The target was a DUF4926 domain-containing protein from Corynebacterium, possibly a single domain of it, and the binder was an antibody Fv. All structures and binding outcomes here were predicted in silico, not measured.

Target: MPFNLFQTVRLTTDIPADESIDPPEPALSAGTTGTVVDLLDGTAYLVEFADDQGRTIALPALTEDQITRA

Starting design: VH: QVQLVQSGAEVKKPGSSVKVSCKASGGFTIISLFSWVRQAPGQGLEWMGGIITDNLKPNYAQKFQGRVTITADESTSTAYMELSSLRSEDTAVYYCARLYYDGELKEFWGQGTLVTVSS VL: DIVMTQSPDSLAVSLGERATINCKSSQSLVSKLYLHRLLAWYQQKPGQPPKLLIYWGSTRASGVPDRFSGSGSGTDFTLTISSLQAEDVAVYYCQQMFPFPFTFGQGTKVEIK

Co-folded model of the target and the binder:
């Protein structure tokens, strides 16, 4: 079953840092929770990861296999 | 149809707080983002913050961090925004908006709540 | 927070002519892994709350006429009204849709010339 917009999800795998974008995004560990913020075509999702103040620290595009229900 | 009904207008003194409610008539069954947006007289829109009903974790604009508290109560299908340490420049219409996806993105706005801050 | 800057501040356009509104972000709004844009456009008529027109950069919200279109990428975005109608007189705002926190542009007033 696909994930829906604004759903809380959890990484199933580590995500490497992304220095190709501005600002650069840090690496993320498996088990980190994030929020679905865009439903990309196919099986990909844009997922927001935020600090404890709600500020976005990373916004990777992830496939269905890289996330699970939190 | 989803309707958002906000609490009524308020007149407040500087230094006090205001809490505005926003009741969703259709409930919270679809995961939604509730946003609070204000508009001072003759001015543009200013996003204050929001809350997602799945995790109830608020997000705030930097300008309001420390003065605004946004919450939601699933049992009453109501979102709240509380703004403290009020000043005259906080005089504005305060809107709530509900954003969700059910095959397309939909957004509904409350009627707005006028908050007037004067001594 | 991302700063969104609109141009022009106001625009007068003859009925049936094209209106073009620009919006520039202080940061790029696109991921290298997808083609969607993280930008929304809103319409606000006097005395009314805002109305969502365009989301994900170019997708029209339900009930929005096809004369409204959104385009752009990176830091530069455009709302186009291909044939201005009388009911299109309003203030238009771009908004950085995601990531949080959201920010609005300062608005562009569209009037009939």
């Amino acid at each position: 079953m696909p994930f829906n917009l604004f759903q809380t999800v959890r990484l199933t795998t580590d995500i490497p840092a992304d220095e190709s974008i501005d600002p650069p995004e840090p690496a993320l560990s498996a088990g980190t929770t994030g929020t679905v913020v865009d439903l990309l075509d196919g099986t990909a999702y844009l997922v927001e990861f935020a600090d404890d103040q709600g500020r976005t620290i990373a916004l990777p595009a992830l496939t269905e296999d890289q996330i699970t229900r939190a | 149809q989803v309707q958002l009904v906000q609490s009524g207008a308020e007149v407040k003194k500087p230094g006090s707080s205001v809490k505005v409610s926003c009741k969703a008539s259709g409930g919270f069954t679809i995961i939604s983002l509730f946003s609070w947006v204000r508009q001072a007289p003759g001015q543009g829109l200013e996003w204050m913050g929001g809350i997602i009903t799945d995790n109830l974790k608020p997000n705030y604009a930097q300008k309001f961090q420390g003065r605004v508290t946004i919450t939601a109560d699933e049992s009453t299908s109501t979102a709240y925004m509380e703004l403290s340490s009020l000043r005259s420049e906080d005089t504005a219409v305060y809107y709530c908006a509900r954003l969700y996806y059910d095959g397309e993105l939909k957004e509904f706005w409350g009627q707005g709540t006028l908050v007037t801050v004067s001594s | 927070d991302i700063v969104m800057t609109q141009s022009p501040d106001s625009l007068a356009v003859s009925l049936g002519e094209r209106a073009t509104i620009n919006c520039k972000s202080s940061q790029s709004l696109v991921s290298k892994l997808y083609l969607h844009r993280l930008l929304a456009w809103y319409q606000q008529k006097p005395g009314q709350p805002p109305k969502l027109l365009i989301y994900w950069g170019s997708t029209r919200a339900s009930g929005v006429p096809d004369r409204f279109s959104g385009s752009g990428s990176g830091t530069d975005f455009t709302l186009t009204i291909s044939s201005l109608q009388a009911e299109d007189v309003a203030v238009y705002y771009c908004q950085q849709m995601f990531p949080f926190p959201f920010t609005f542009g300062q608005g562009t007033k569209v009037e009939i010339k």

H: and L: mark the antibody's heavy and light chains, each numbered sequentially; residues without a prefix belong to the target.

At the start, H:I31, H:L33, H:I52, H:L99 and L:F98 gathered around F6, on a target strand. H:D54 hydrogen-bonded to T8, and H:Y101 lay against L5 and L39. In the light chain, L:K32 formed a salt bridge with D18, L:Y34 covered L40, L46 and A61, L:W56 rested on D38, and L:P99 on T56.

## Mutant 1

The substitutions were H:S32→N, H:Y101→P and L:Y34→N. The serine had grazed F6, while the tyrosines covered L5/L39 and L40/L46/A61, respectively. Together they were predicted to weaken binding.

H:N32 still only grazed F6, H:P101 traded L39 for F6, and L:N34 made no lasting contact. L:F98 also left F6. Lost hydrophobic cover probably outweighed the gains, which included a salt bridge from L:K32 to E25.

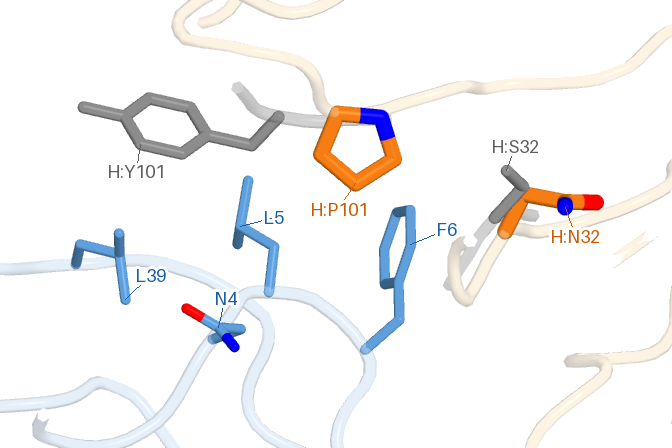
H:Y101→P and H:S32→N near L5, F6 and L39, with old side chains gray, new ones orange and target residues blue. The close-ups each come from a single predicted structure, whose polar contacts are dashed; a bond that most other predictions lack is treated as absent in the text.

## Mutant 2

H:N59→T, L:Y34→V and L:F100→Y replaced residues that had, in turn, brushed G54, covered the L40 patch, and brushed E48 and T56. The predicted effect was neutral.

H:T59 changed little, and L:V34 reached only L40. However, L:Y100 packed against E48 and hydrogen-bonded through its backbone to T56, while L:F98 gained E48 and L59. These CDR-L3 gains may have offset the smaller side chain at L:34.

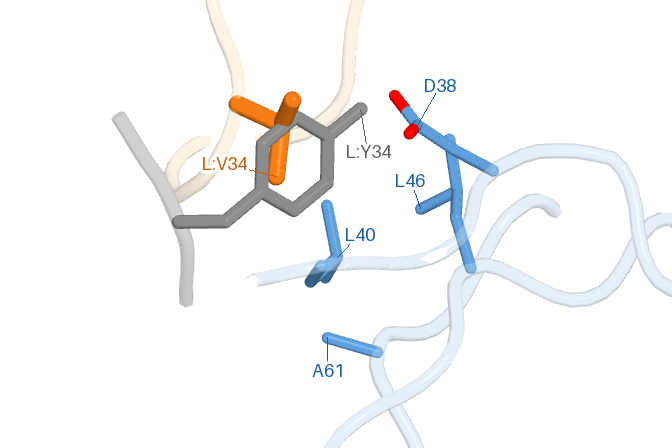
L:Y34→V beside L40, L46 and A61.

## Mutant 3

This mutant combined H:D54→I, H:Y101→I and L:P99→K. The aspartate had hydrogen-bonded to T8 and its backbone, the tyrosine had met L5 and L39, and the proline had met T56. The set was predicted to be strongly deleterious.

No reliable pose emerged. An isoleucine side chain cannot make the aspartate's hydrogen bonds, but any of the substitutions could have been responsible.

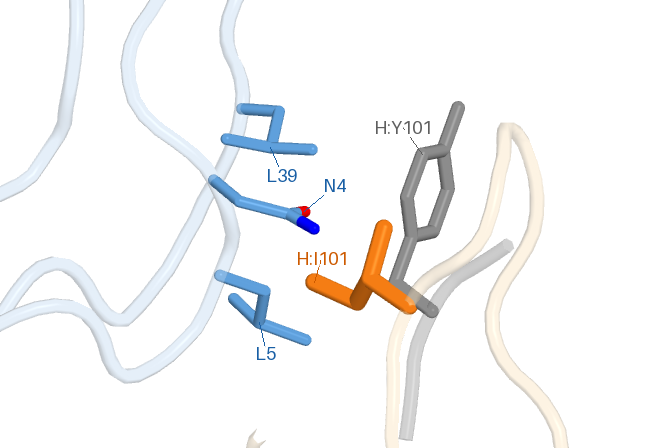
H:Y101→I near N4, L5 and L39, with the variant laid onto the earlier design's pose.

## Mutant 4

H:L99→V shortened a residue on F6, L:K32→A removed the D18 salt bridge, and L:Y34→L replaced the ring over L40, L46 and A61. Predicted binding was essentially unchanged.

H:V99 kept F6, L:L34 held only L46, and L:A32 lost touch with the target. This suggested that neither the salt bridge nor the full tyrosine ring was essential.

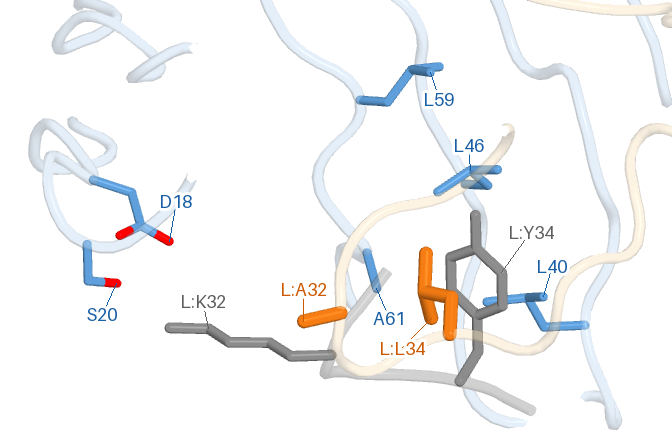
L:Y34→L and L:K32→A with D18, L40, L46 and A61.

## Mutant 5

Next came H:N55→I, H:Y101→R and L:W56→Y. The original residues had lightly touched T8 and T35, packed against L5 and L39, and rested on D38, respectively. The combination was predicted to be deleterious.

H:I55 only skimmed T8, H:R101 kept both leucines, and L:Y56 added hydrogen bonds to D38 and the V37 backbone. The contacts did not explain the decline, though a charged arginine may suit a leucine surface poorly.

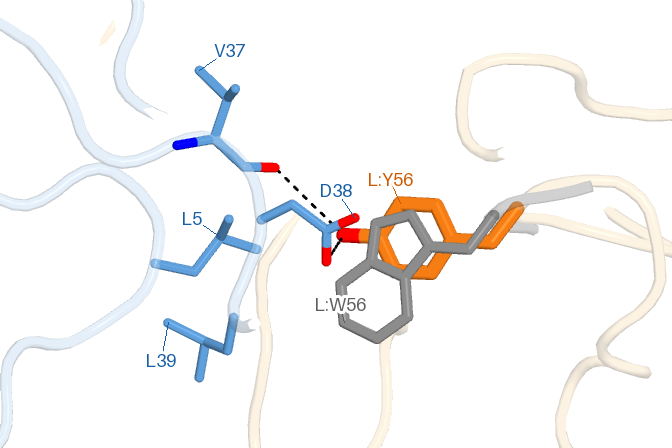
L:W56→Y among L5, V37, D38 and L39.

## Mutant 6

H:I52→Q altered a partner of F6, L:S31→T a residue just reaching L46, and L:Y34→F the cover of the L40 patch. Binding was predicted to weaken.

H:Q52 left F6 to hydrogen-bond with T35, L:T31 had no stable contact, and L:F34 merely skimmed L40 and A61. H:N55 gained a hydrogen bond to T8. Since reduced contact at L:34 had been tolerated in mutants 2 and 4, lost packing around F6 was the likelier cause.

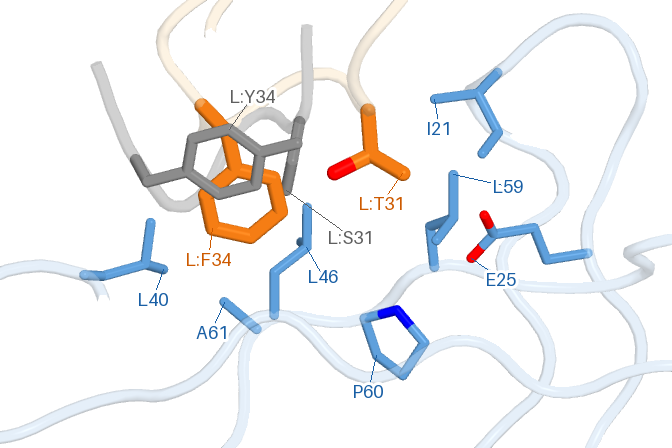
L:Y34→F and L:S31→T near L40, L46 and A61.

## Mutant 7

L:S31→I stood alone, replacing a serine in marginal contact with L46. It was predicted to be neutral.

The isoleucine found no consistent partner, so its extra hydrophobic surface presumably went unused.

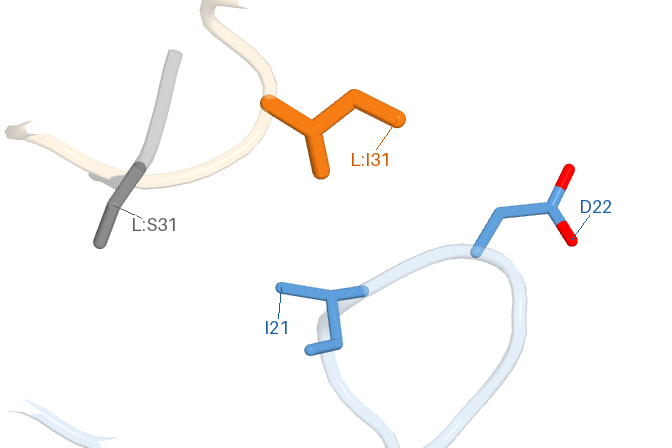
L:S31→I near I21 and D22, with the old binder laid onto the new pose.

## Mutant 8

H:S32→P, H:L99→E and L:F98→D all lay by F6. The serine had brushed it, the leucine had packed against it, and the phenylalanine had contacted both it and V37. The prediction was a severe weakening of binding.

The complex could not be placed with confidence. Burying carboxylates against an aromatic ring is costly and was a plausible cause, although the proline might also have distorted CDR-H1.

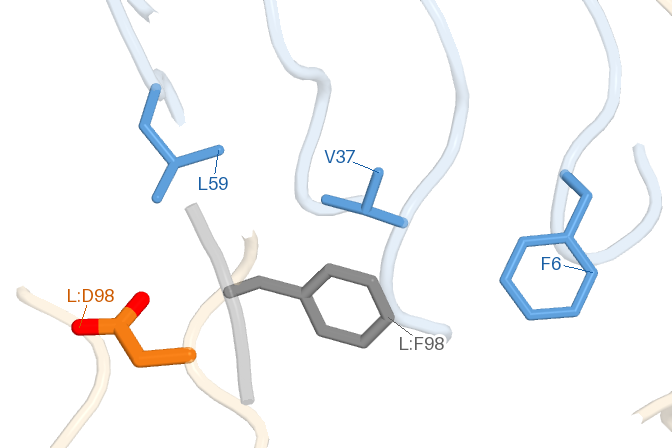
L:F98→D beside F6, V37 and L59.

## Mutant 9

H:L105→Y and L:L33→W enlarged residues at the fringes of L5 and A61, and L:P99→E replaced the proline on T56. This mutant was predicted to be highly deleterious.

It gave no dependable pose. Crowding by the larger rings was one possibility, and repulsion between the new glutamate and the target's E48 another.

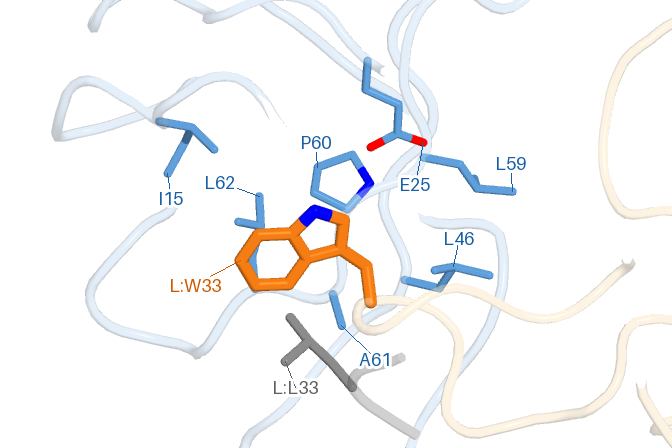
L:L33→W near L59, P60 and A61, with the variant laid onto the earlier design's pose.

## Mutant 10

H:L99→F changed a contact with F6, while L:S28→K and L:L29→H changed CDR-L1 residues that had no regular target partner. The trio was predicted to be beneficial and became the running best.

H:F99 stayed on F6, L:H29 packed against P23, and L:K28 brushed D22 and P23. L:K32 switched its salt bridge from D18 to E25 and hydrogen-bonded to the L59 backbone, and H:N55 bonded to T8. Closer engagement of the acidic loop may have helped, but no substitution was isolated.

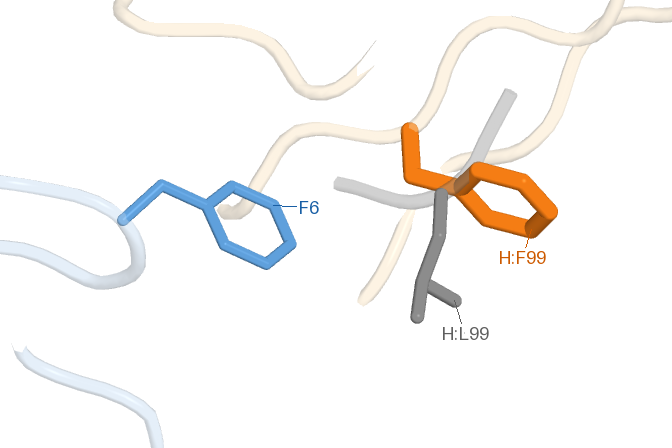
H:L99→F next to F6.

## Mutant 11

L:K28→S and L:H29→G replaced the residues by D22 and P23, and L:P99→V replaced a proline now lying on E48 and T56. Binding was predicted to be much weaker than for the running best.

L:S28 hydrogen-bonded to the D22 backbone, but L:G29 only skimmed D22, L:V99 retained just T56, and L:F98 left F6. Losing the histidine's packing and loosening the loop with glycine may have been costly.

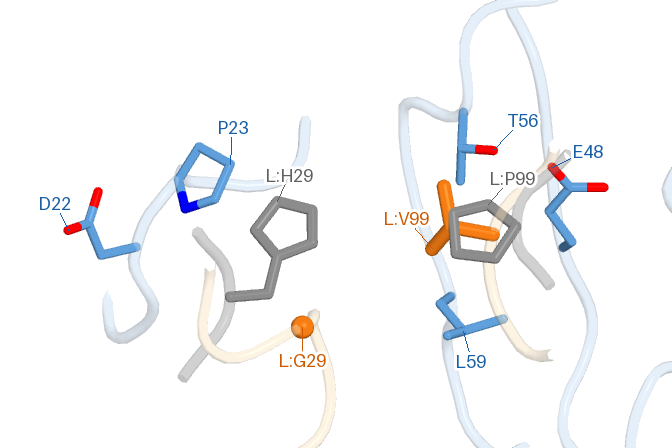
L:P99→V and L:H29→G with D22, P23, E48 and T56.

## Mutant 12

L:S31→K, L:P99→V and L:P101→Q were made together. The serine had grazed I21 and D22, L:P99 had contacted E48 and T56, and L:P101 had no persistent contact. They were predicted to strengthen binding and were carried forward.

L:V99 packed against T35 and V37 and made a backbone hydrogen bond to E48, while L:F98 gave up V37. L:K31 grazed S20 and I21, and L:Q101 remained unengaged. L:F100 gained G54, and L:W56 bonded to the V37 backbone. Removing both prolines plausibly let CDR-L3 settle against the strands. The same valine had appeared in mutant 11, so its value seemed to depend on context.

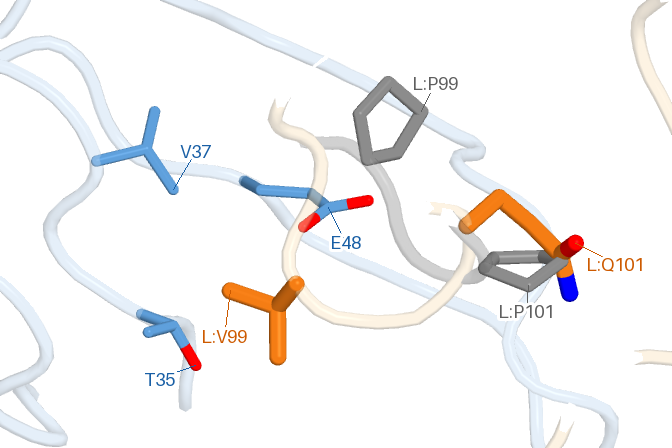
L:P99→V and L:P101→Q near T35, V37 and E48, with the old binder laid onto the new pose.

## Mutant 13

H:I31→V trimmed a residue on F6 and Q7, H:F99→L reverted one now only brushing F6, and L:F100→S removed a ring from A50 and G54. The predicted effect was deleterious.

H:V31 lost Q7, while H:L99 packed against F6. L:S100 hydrogen-bonded to E48, T56 and the G54 backbone but left A50. The new polar contacts apparently did not repay the lost packing.

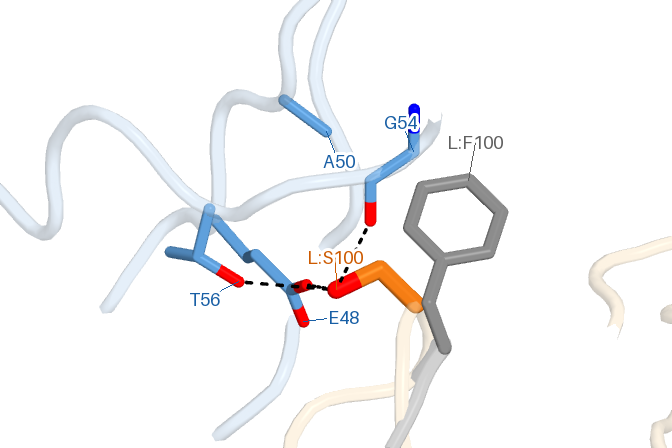
L:F100→S among E48, A50, G54 and T56.

## Mutant 14

H:I52→V and H:F99→P changed residues in firm and light contact with F6, respectively. L:L38→F enlarged a leucine set against V37, L46 and L59. Predicted binding weakened sharply.

No trustworthy pose was obtained. The phenylalanine may have overfilled its site, or the proline may have bent CDR-H3.

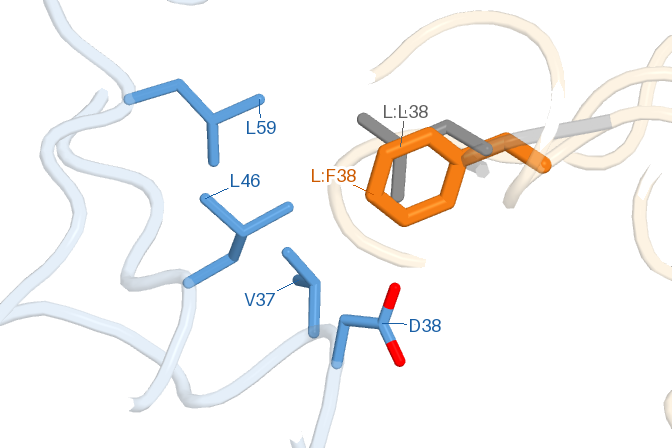
L:L38→F beside V37, L46 and L59.

## Mutant 15

The substitutions were H:I30→S, L:K31→S and L:K32→S. The isoleucine had grazed N4, and L:K31 had grazed S20 and I21. L:K32 had held E25 by a salt bridge and L59 by packing and a backbone hydrogen bond. The result was predicted to be neutral.

H:S30 lost contact, but L:S31 hydrogen-bonded to D18, S20 and E25, and L:S32 kept both interactions with L59. L:V30 gained T56, I57 and A58. These contacts seemed to compensate for the salt bridge.

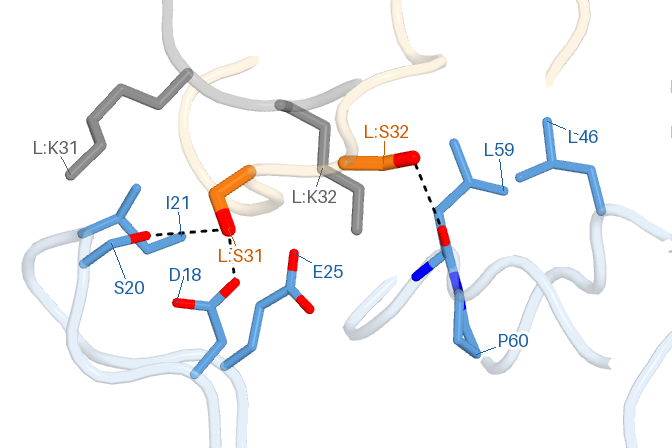
L:K32→S and L:K31→S with D18, S20, E25 and L59.

## Mutant 16

L:L35→G removed a CDR-L1 side chain with no sustained target contact. This substitution alone was predicted to be beneficial, giving a new running best.

The glycine only brushed L59, and L:K32 stopped packing there. However, L:Q27 gained a hydrogen bond to T56, and L:H29 bonded to E25 and the T56 backbone. The benefit therefore looked indirect, with glycine perhaps allowing a loop shape that placed other residues better.

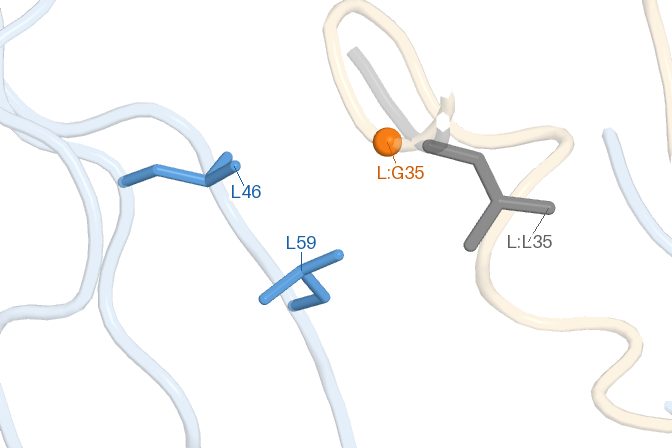
L:L35→G near L46 and L59.

## Mutant 17

H:I31→P, H:D54→P and L:Y34→V replaced the contacts with F6/Q7, T8 and L40/L46/A61, respectively. A large weakening of binding was predicted.

H:P31 kept only F6, H:P54 lost T8, and L:V34 kept only L40. L:Q27, L:H29 and L:K32 also lost contacts with T56, I21 and D18, respectively. The valine had been tolerated in mutant 2, so the prolines and their weaker hold on Q7 and T8 were the stronger suspects.

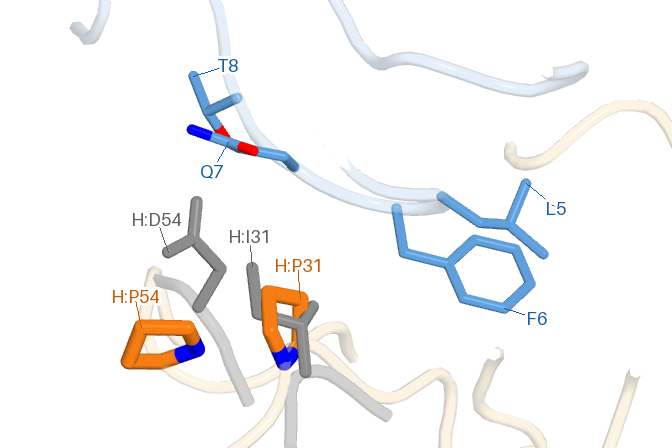
H:I31→P and H:D54→P along F6, Q7 and T8.

## Mutant 18

H:I31→V was combined with L:R37→E and L:F100→D. The isoleucine had contacted F6 and Q7, the arginine had salt-bridged D38 and packed on L40, and the phenylalanine had covered E48, A50 and G54. The mutant was predicted to be strongly deleterious.

H:V31 again lost Q7, L:E37 disengaged, and L:D100 sat close to the like-charged E48. The CDR-L1 contacts lost in mutant 17 disappeared here too. Repulsion from the target's acidic residues probably contributed.

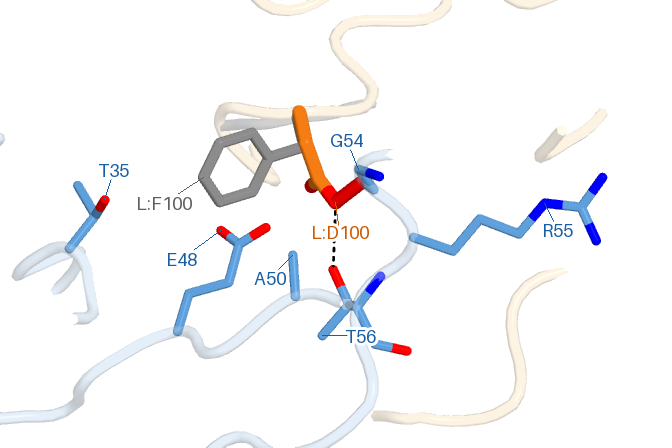
L:F100→D near E48, A50 and G54.

## The overall best

Mutant 16 was the overall best, with a confidently modelled interface and far stronger predicted binding than the start. It carried H:L99→F, L:S28→K, L:L29→H, L:S31→K, L:L35→G, L:P99→V and L:P101→Q.

Final design: VH: QVQLVQSGAEVKKPGSSVKVSCKASGGFTIISLFSWVRQAPGQGLEWMGGIITDNLKPNYAQKFQGRVTITADESTSTAYMELSSLRSEDTAVYYCARFYYDGELKEFWGQGTLVTVSS VL: DIVMTQSPDSLAVSLGERATINCKSSQKHVKKLYGHRLLAWYQQKPGQPPKLLIYWGSTRASGVPDRFSGSGSGTDFTLTISSLQAEDVAVYYCQQMFVFQFTFGQGTKVEIK

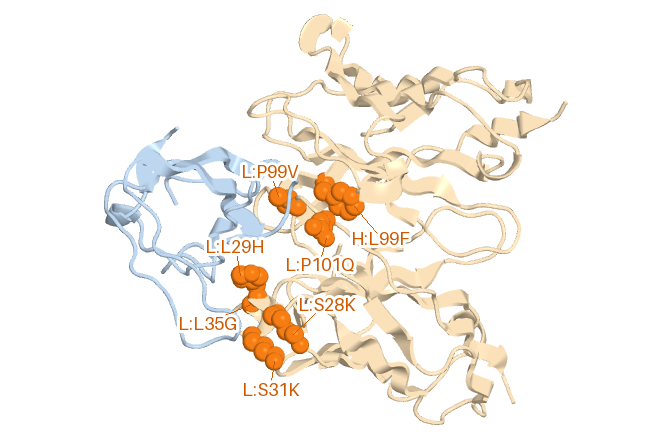
The whole final complex, with the target pale blue, the binder pale orange and side chains that differ from the start as orange spheres.

## What the predictions favored

Most substitutions were tested in groups, so these preferences are inferences. The predictions favored hydrophobic side chains around F6, supplied by H:I31, H:L33, H:I52, H:F99 and L:V99. Beside them, H:D54 and H:N55 offered hydrogen bonds to T8, and H:Y101 and L:W56 covered L5 and L39. Every mutant that replaced H:I31, H:I52, H:D54 or H:Y101 had weaker predicted binding.

In the light chain, they favored a leucine at L:38 against V37, L46 and L59, an arginine at L:37 opposite D38, and aromatic rings at L:98 and L:100 around E48. CDR-L1 fared best with glycine at L:35 and with L:Q27 and L:H29 hydrogen-bonding to T56, the histidine also reaching E25. L:31 and L:32 accepted small residues as well as lysine, and L:34 tolerated smaller hydrophobic ones.

The predictions argued against acidic side chains near F6, D38 or E48, charged residues at L:99, new prolines in the heavy-chain loops, and trading hydrophobic packing for extra hydrogen bonds.